Designing a minibinder against barstar

The binder covers a patch of barstar made of helices and neighboring loops, where acidic side chains lie among small polar ones. This barstar, from the family of barnase inhibitors, comes from cyanobacteria, and the binder is a 79-residue protein that meets it with two helices.

Target sequence: MNNILATLQGDREPGIYTITGDLALDELIAACEERHFKLFVIEGDRIASKSDFLRESSQVMNFPDYFGANWDGFEECLTDLEWLPANGYVVLYLHPEHFATAQPDDWAVLISILRSAVEQWKDTESPLFVFLQPHPSSSIEFEKL

Starting binder: NNPLAGETPEEIEEREARNKAIFREMQKEFRTTFRALEAAIARGADPEIIEFLETTKDELQKDGKAFLRKMKAEAKASQ

Structure prediction before any mutation:
Amino acid sequence: MNNILATLQGDREPGIYTITGDLALDELIAACEERHFKLFVIEGDRIASKSDFLRESSQVMNFPDYFGANWDGFEECLTDLEWLPANGYVVLYLHPEHFATAQPDDWAVLISILRSAVEQWKDTESPLFVFLQPHPSSSIEFEKL
Amino acid sequence: NNPLAGETPEEIEEREARNKAIFREMQKEFRTTFRALEAAIARGADPEIIEFLETTKDELQKDGKAFLRKMKAEAKASQ
Repeated sequence: MNNILATLQGDREPGIYTITGDLALDELIAACEERHFKLFVIEGDRIASKSDFLRESSQVMNFPDYFGANWDGFEECLTDLEWLPANGYVVLYLHPEHFATAQPDDWAVLISILRSAVEQWKDTESPLFVFLQPHPSSSIEFEKL
Repeated sequence: NNPLAGETPEEIEEREARNKAIFREMQKEFRTTFRALEAAIARGADPEIIEFLETTKDELQKDGKAFLRKMKAEAKASQ
């Protein structure tokens, strides 16, 4: 938990990170509110496909009517977010291994989009952070916190 | 000195919409280049091609950030 909070304070660059310890969601919510960050919590227990992910993420991020329900539309909305102005954006994706295992090619596309979006927000006034919390036995590996 | 003095609310909205559209096109160019770089790396393209795409990506990012900063300064000056 302390590593996540330190990351949001600027001790680490914006990026995609794996959370390996216990997550105190209440503390993350409070930290985001204190910083005027927008926190998006994606619950991956029932996300096993591109369609599931696009549906769930569009609801969580309140995507506007122009969302096309495809990867291009997802990337456009993720790099826009004018309807949710904030000093930073945090995506917390719980149990991502279900999607990654079921549709690895689409999972790779999602990761490419997240990397591109992190870069597009980097060094702006509103950086993007992505935290993945897989099951400990998962093979999903990004920089661990 | 406010170069935007004298704009009507409608003119401000039109300028901000036009600027947003320009910024979205800059973002599209960045995404296209970012994907081309990923593909070039995956196929083991010549280092010169990879370097060109990396340089282009970095320049697009720099230009986009400068344009975003300009947009925000203009929006603040219109308040």

All structures and outcomes here are computed, with effects judged by comparing predicted interfaces, and nothing is measured. Each trial makes one or more substitutions in the baseline, the best binder up to that point.

Trial 1. What does K65A do in the binder's second helix?

Prediction: It stabilizes the complex. The lysine lies against target D123, whereas the alanine only grazes D123 and T124. Binder Q27 and Q61 settle against target Q120, while binder K20 loses its salt bridge to target D80. Removing a long side chain that forms no salt bridge may let the helices seat better. K65A joins the baseline.

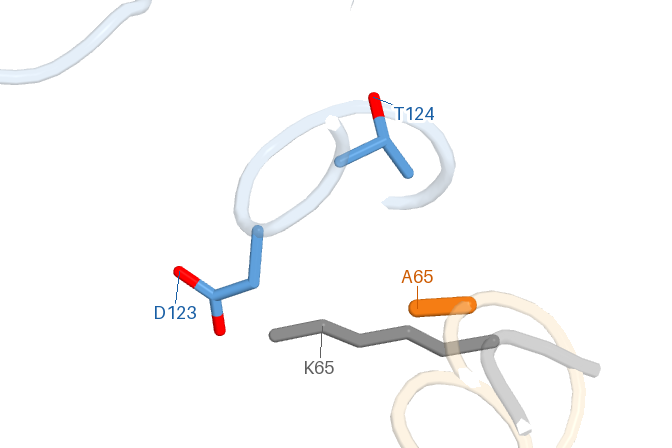
K65A near target D123 and T124, with the old side chain gray, the new one orange and target residues blue. These views use one predicted model apiece and draw its polar contacts as dashes; a bond that most other predictions lack is treated as absent in the text.

Trial 2. How do F23V and R31K in the first helix fare with Q61S in the second?

Prediction: Computed binding goes down sharply, and the model finds no reliable placement for the binder. In the baseline, F23 rests on target W121, R31 on target E75, and Q61 hydrogen-bonds to the backbone of target Q120. Each replacement is smaller and may fall short of its partner, but their effects cannot be separated. The baseline stays.

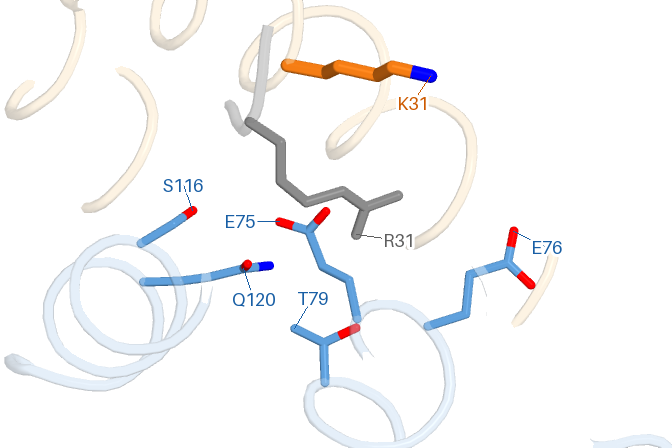
R31K overlaid on the baseline pose, with target E75, E76, T79, S116 and Q120.

Trial 3. What follows from F30W in the first helix?

Prediction: The variant scores far below the baseline. Tryptophan touches the same target residues as phenylalanine: S116, E119 and Q120. Other contacts rearrange, however: binder E38 loses its hydrogen bond to target S112, binder L68 leaves target W121, and binder R24 trades target D80 for backbone hydrogen bonds nearby. The larger ring may disturb the fit of both helices. F30 is kept.

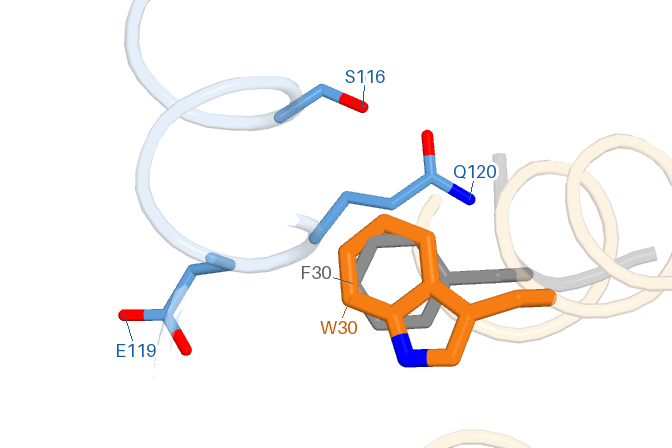
F30W with target S116, E119 and Q120.

Trial 4. What is the effect of K72R, late in the second helix?

Prediction: Computed binding goes up. In this baseline the lysine hydrogen-bonds to target S126, and arginine keeps that bond while adding a salt bridge to target E125. Its longer reach and broad guanidinium group plausibly let it serve both loop residues at once. Binder K20 also regains target D80, while binder Q61 shifts from target Q120 to the backbone of E119. K72R is carried forward.

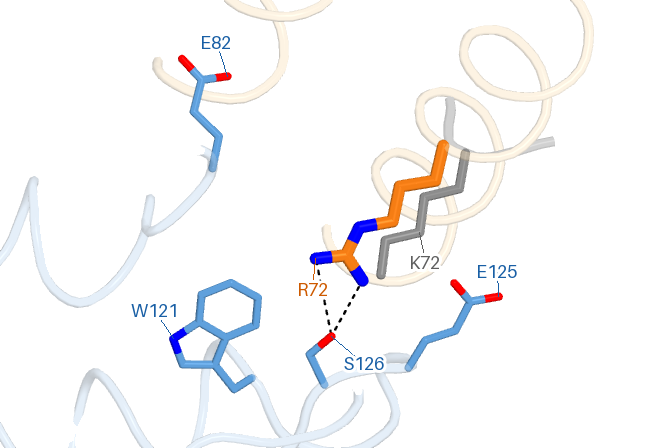
K72R with target E82, W121, E125 and S126.

Trial 5. What happens when R24S and Q27L in the first helix accompany Q61R in the second?

Prediction: The set strongly destabilizes the complex. Serine gives up the salt bridge from R24 to target E76. Leucine leans on target Q120, but its side chain cannot replace the hydrogen bond from Q27 to the backbone of target T79. R61 swaps backbone hydrogen bonds for salt bridges to target E119 and D123. The polar losses on the first helix may outweigh that gain, though no substitution is tested alone. None is kept.

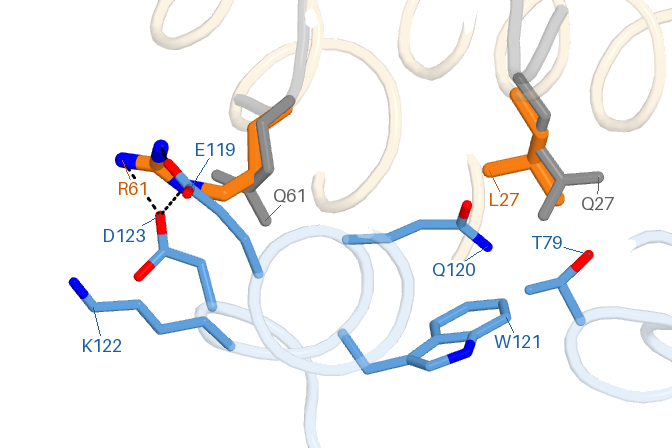
Q61R and Q27L with target T79, E119, Q120, W121, K122 and D123.

Trial 6. How does the first helix respond to E38P?

Prediction: Computed binding falls steeply, leaving no dependable pose. The glutamate hydrogen-bonds to target S112. Proline cannot make that side-chain bond and also lacks the backbone NH that a helix uses, so both the lost contact and a distorted helix are plausible causes. E38 remains.

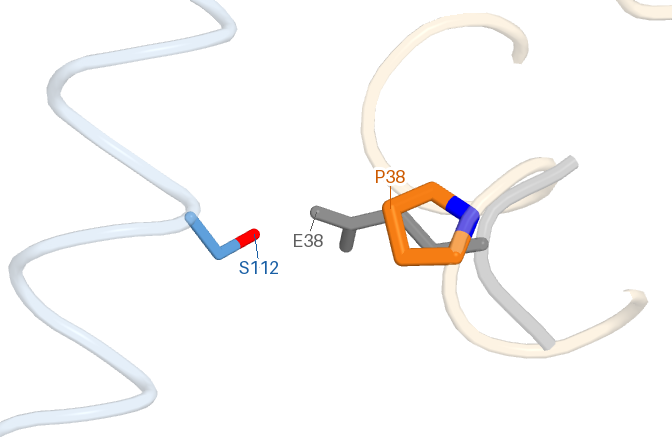
E38P overlaid on the baseline pose, with target S112.

Trial 7. What comes of K28L, also in the first helix?

Prediction: It scores far below the baseline. Neither lysine nor leucine makes a lasting contact with the target, and the shifts elsewhere are modest, including the loss of binder Q61's hydrogen bond to the backbone of target E119. The contacts do not explain so large a drop, although removing positive charge near an acidic surface might contribute. K28 stays.

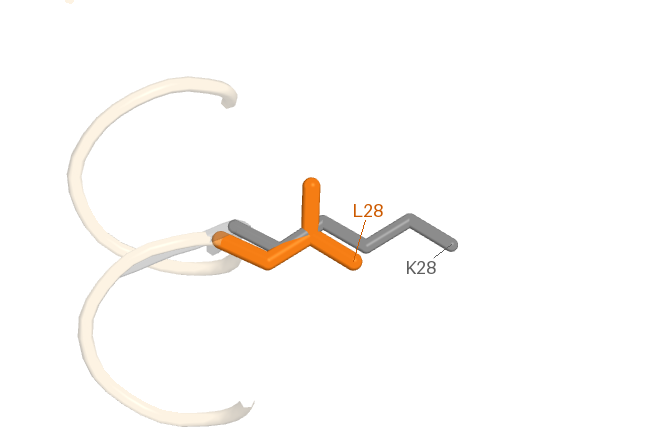
K28L, with no target residue close enough to be drawn.

Trial 8. What do F23Y and Q27R in the first helix do together with Q61R in the second?

Prediction: They stabilize the complex. Position 23 has no persistent target contact before or after. Where Q27 hydrogen-bonds only to the backbone of target T79, R27 forms a salt bridge and a backbone hydrogen bond with target E76, hydrogen-bonds to T79, and lies against D80 and Q120. R61 again pairs with target E119 and D123. Binder R31 gains a salt bridge to target E76, while binder K20 loses its bridge to target D80.

Both new arginines appear well matched to their acidic surroundings, but the credit belongs to the set, especially since Q61R also appears in trial 5. All three enter the baseline.

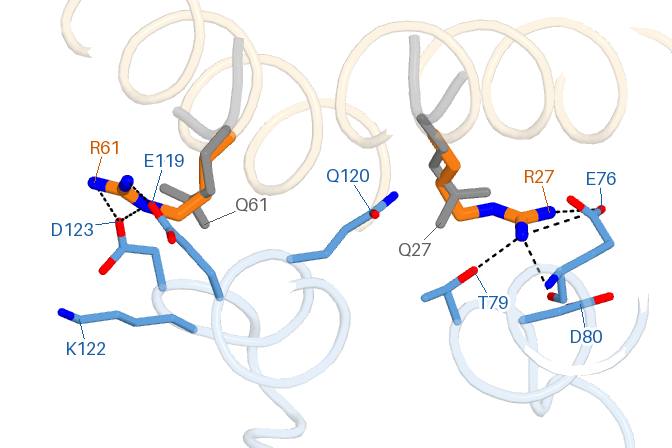
Q27R and Q61R with target E76, T79, D80, E119, Q120, K122 and D123.

Trial 9. Where do R31K and E38L in the first helix, plus R72E in the second, leave the design?

Prediction: It scores far below the baseline and has no trustworthy pose. The substitutions shorten the side chain that reaches target E75 and E76, remove the hydrogen bond to target S112, and put a negative charge where R72 pairs with target E125. Repulsion there is a reasonable suspect, but any of the three could contribute. The baseline is unchanged.

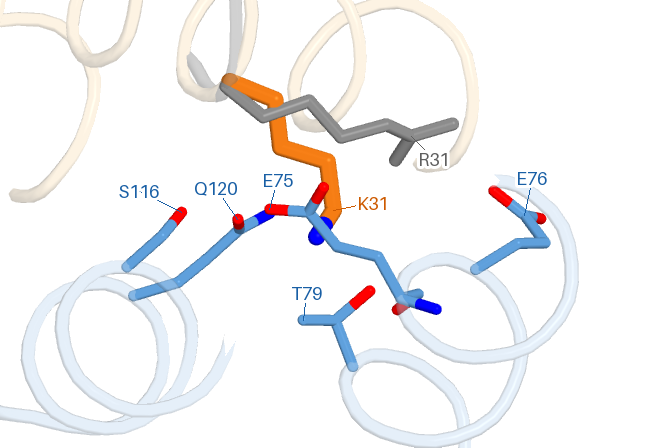
R31K overlaid on the baseline pose, with target E75, E76, T79, S116 and Q120.

Trial 10. How do R27N, F30D and R31N, clustered in the first helix, affect the design?

Prediction: They destabilize the complex severely, and the binder cannot be placed with confidence. The short, neutral asparagines cannot reproduce the arginines' salt bridges to target E76. Aspartate replaces a ring resting on target E119 and Q120 with a charge likely to repel E119. Packing and charge matching probably suffer together, and the set is dropped.

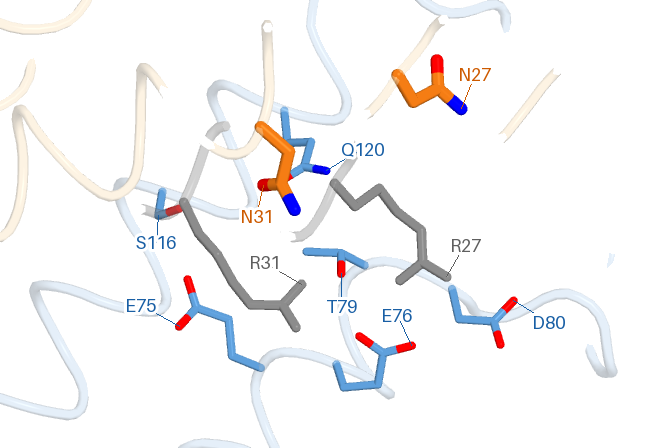
R27N and R31N overlaid on the baseline pose, with target E75, E76, T79, D80, S116 and Q120.

Trial 11. What does R27F do on its own in the first helix?

Prediction: Computed binding goes down by a large margin. The ring keeps contact with target Q120 but loses the arginine's polar bonds to E76 and T79. Salt bridges from binder R31 to target E76 and from binder R72 to target E125 also disappear. This single substitution suggests that position 27 needs charge or hydrogen bonding as well as bulk. R27 is retained.

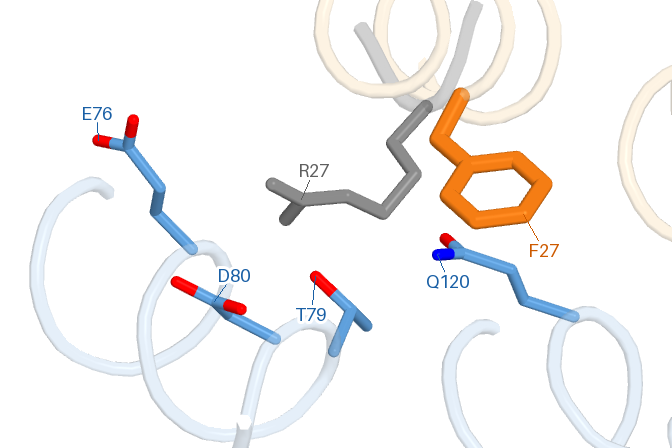
R27F with target E76, T79, D80 and Q120.

Trial 12. What results from R35L in the first helix with K57Y and R72K in the second?

Prediction: The variant scores far below the baseline, with no credible docked arrangement. Leucine removes the charge that pairs with target E75, and tyrosine removes one that pairs with target E119. R72K reverses the substitution of trial 4, beside target E125. Weaker pairing at several separate sites may add up, though each share is unknown. All three are discarded.

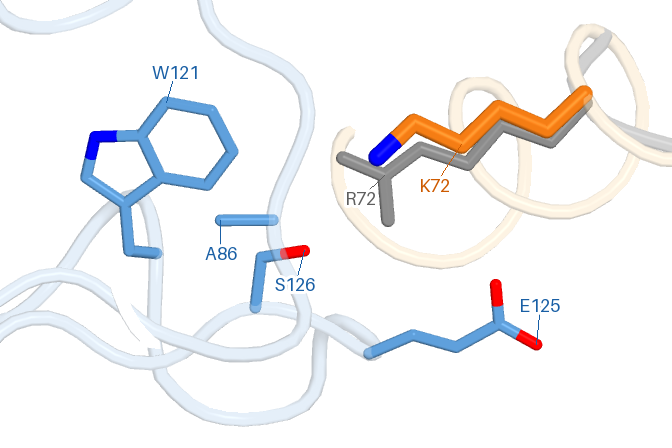
R72K overlaid on the baseline pose, with target A86, W121, E125 and S126.

Trial 13. How does R72L alone fare in the second helix?

Prediction: It greatly destabilizes the complex, and no reliable pose emerges. A leucine side chain can offer neither the salt bridge to target E125 nor the hydrogen bond to S126. Together with trial 4, this suggests that the loop favors a long, positive hydrogen-bond donor. R72 stays.

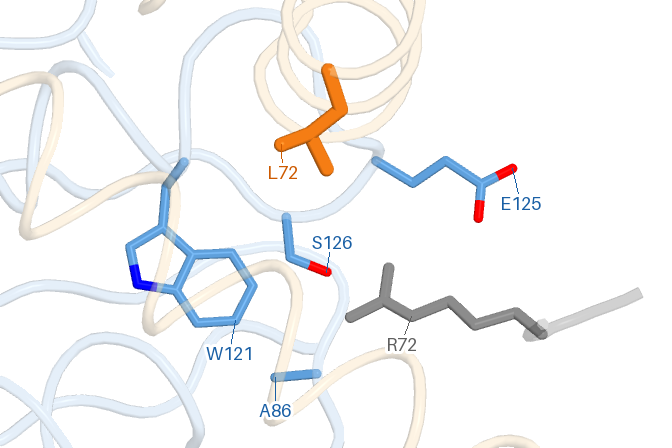
R72L overlaid on the baseline pose, with target A86, W121, E125 and S126.

Trial 14. What is the effect of R35Y in the first helix?

Prediction: Computed binding is about unchanged. Arginine forms a salt bridge with target E75 and a hydrogen bond with S112. Tyrosine instead hydrogen-bonds to E75 and lays its ring against E75, S112 and S116, while binder F34 gains contact with target E119. The added packing may make up for the lost charge. With no clear gain, the baseline keeps R35.

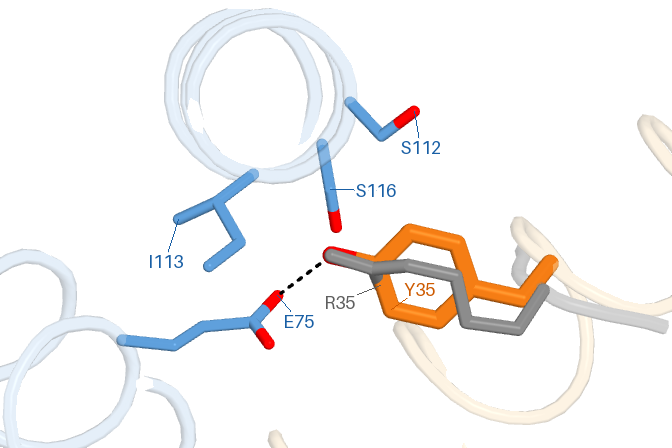
R35Y with target E75, S112, I113 and S116.

Trial 15. What happens with F30N and R35K in the first helix and R61Y in the second?

Prediction: The combination scores far below the baseline and yields no convincing pose. Asparagine removes the ring that covers target E119 and Q120, lysine shortens the reach toward target E75 and S112, and tyrosine cannot form salt bridges with target E119 and D123. Each is a plausible cost, but the trial does not tell them apart. None is adopted.

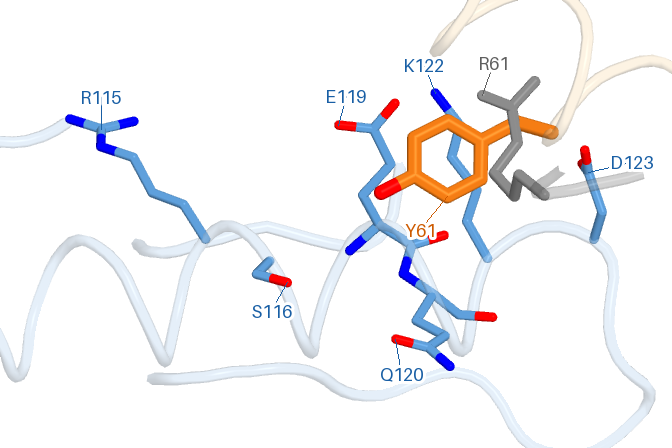
R61Y overlaid on the baseline pose, with target R115, S116, E119, Q120, K122 and D123.

Trial 16. What does E38K do in the first helix?

Prediction: Computed binding goes down sharply. The hydrogen bond to target S112 gives way to a salt bridge with target E75, and the binder shifts position. Binder R24 moves from target E76 to E82, which binder K20 now leaves. The new ion pair may come at the expense of the wider fit, so extra positive charge is no sure gain even on an acidic surface. E38 is kept.

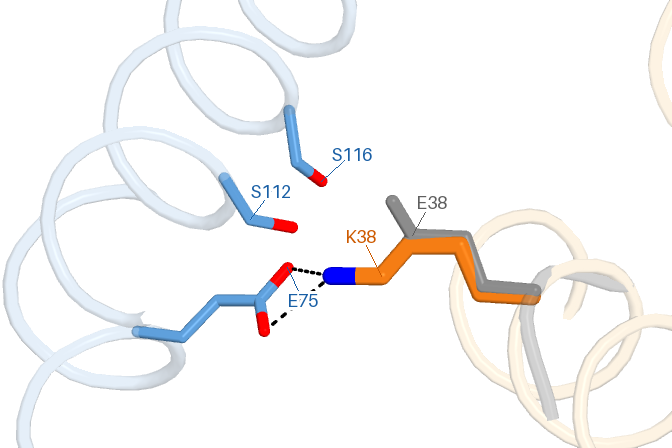
E38K with target E75, S112 and S116, the baseline binder overlaid on the variant's pose.

Trial 17. What follows from G64I in the second helix?

Prediction: The variant scores roughly level with the baseline. Glycine has no lasting target contact, while isoleucine reaches target Q120. There seems to be room for a larger side chain, but a hydrophobic touch on a polar residue may be worth little. G64 remains.

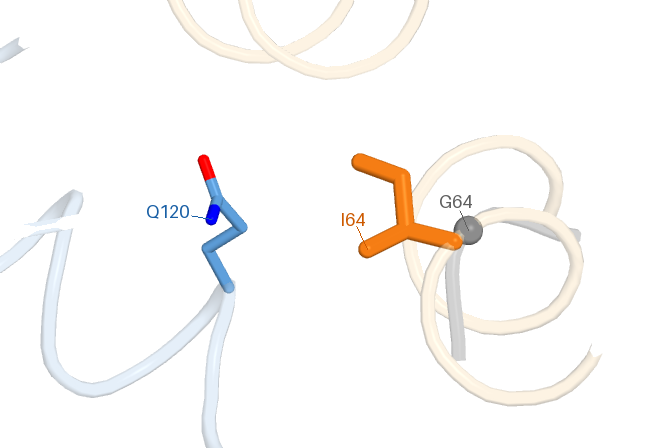
G64I with target Q120.

The best design overall is the one from trial 8, carrying F23Y, Q27R, Q61R, K65A and K72R. It scores far above the starting binder, and its interface is predicted with confidence.

Final binder: NNPLAGETPEEIEEREARNKAIYREMRKEFRTTFRALEAAIARGADPEIIEFLETTKDELRKDGAAFLRKMRAEAKASQ

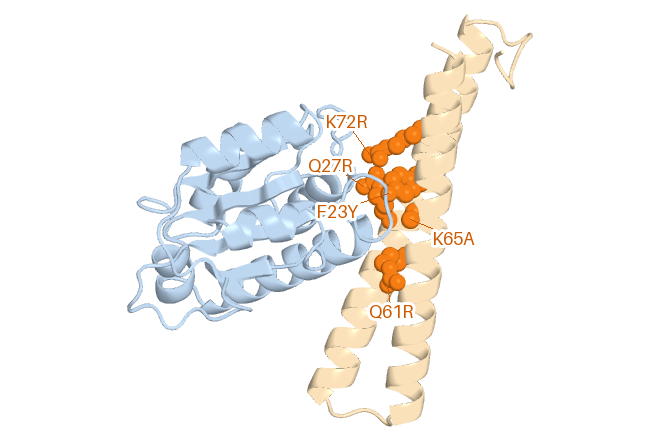
The whole final complex, with the target pale blue, the binder pale orange and side chains that differ from the start as orange spheres.

For this target, the predictions favor long, positive side chains placed at particular acidic residues. On the binder's first helix, R24, R27 and R31 converge on target E76, and K20 meets target E82. On the second, K57 and R61 pair with target E119, R61 also reaches target D123, and R72 spans target E125 and S126. Single substitutions give the clearest support to the arginines at 27 and 72.

Alongside these charges, the predictions favor phenylalanine at binder position 30, against target E119 and Q120, a small alanine at 65, and glutamate at 38, facing target S112. Binder F34 rests on target R115 and S116 but is never varied. Position 35 accepts arginine or tyrosine, both able to bond to target E75, and position 64 tolerates isoleucine. The modelled changes to avoid are hydrophobic replacements at 27 or 72, tryptophan at 30, proline or lysine at 38, and leucine at 28, even though that position makes no steady contact with the target.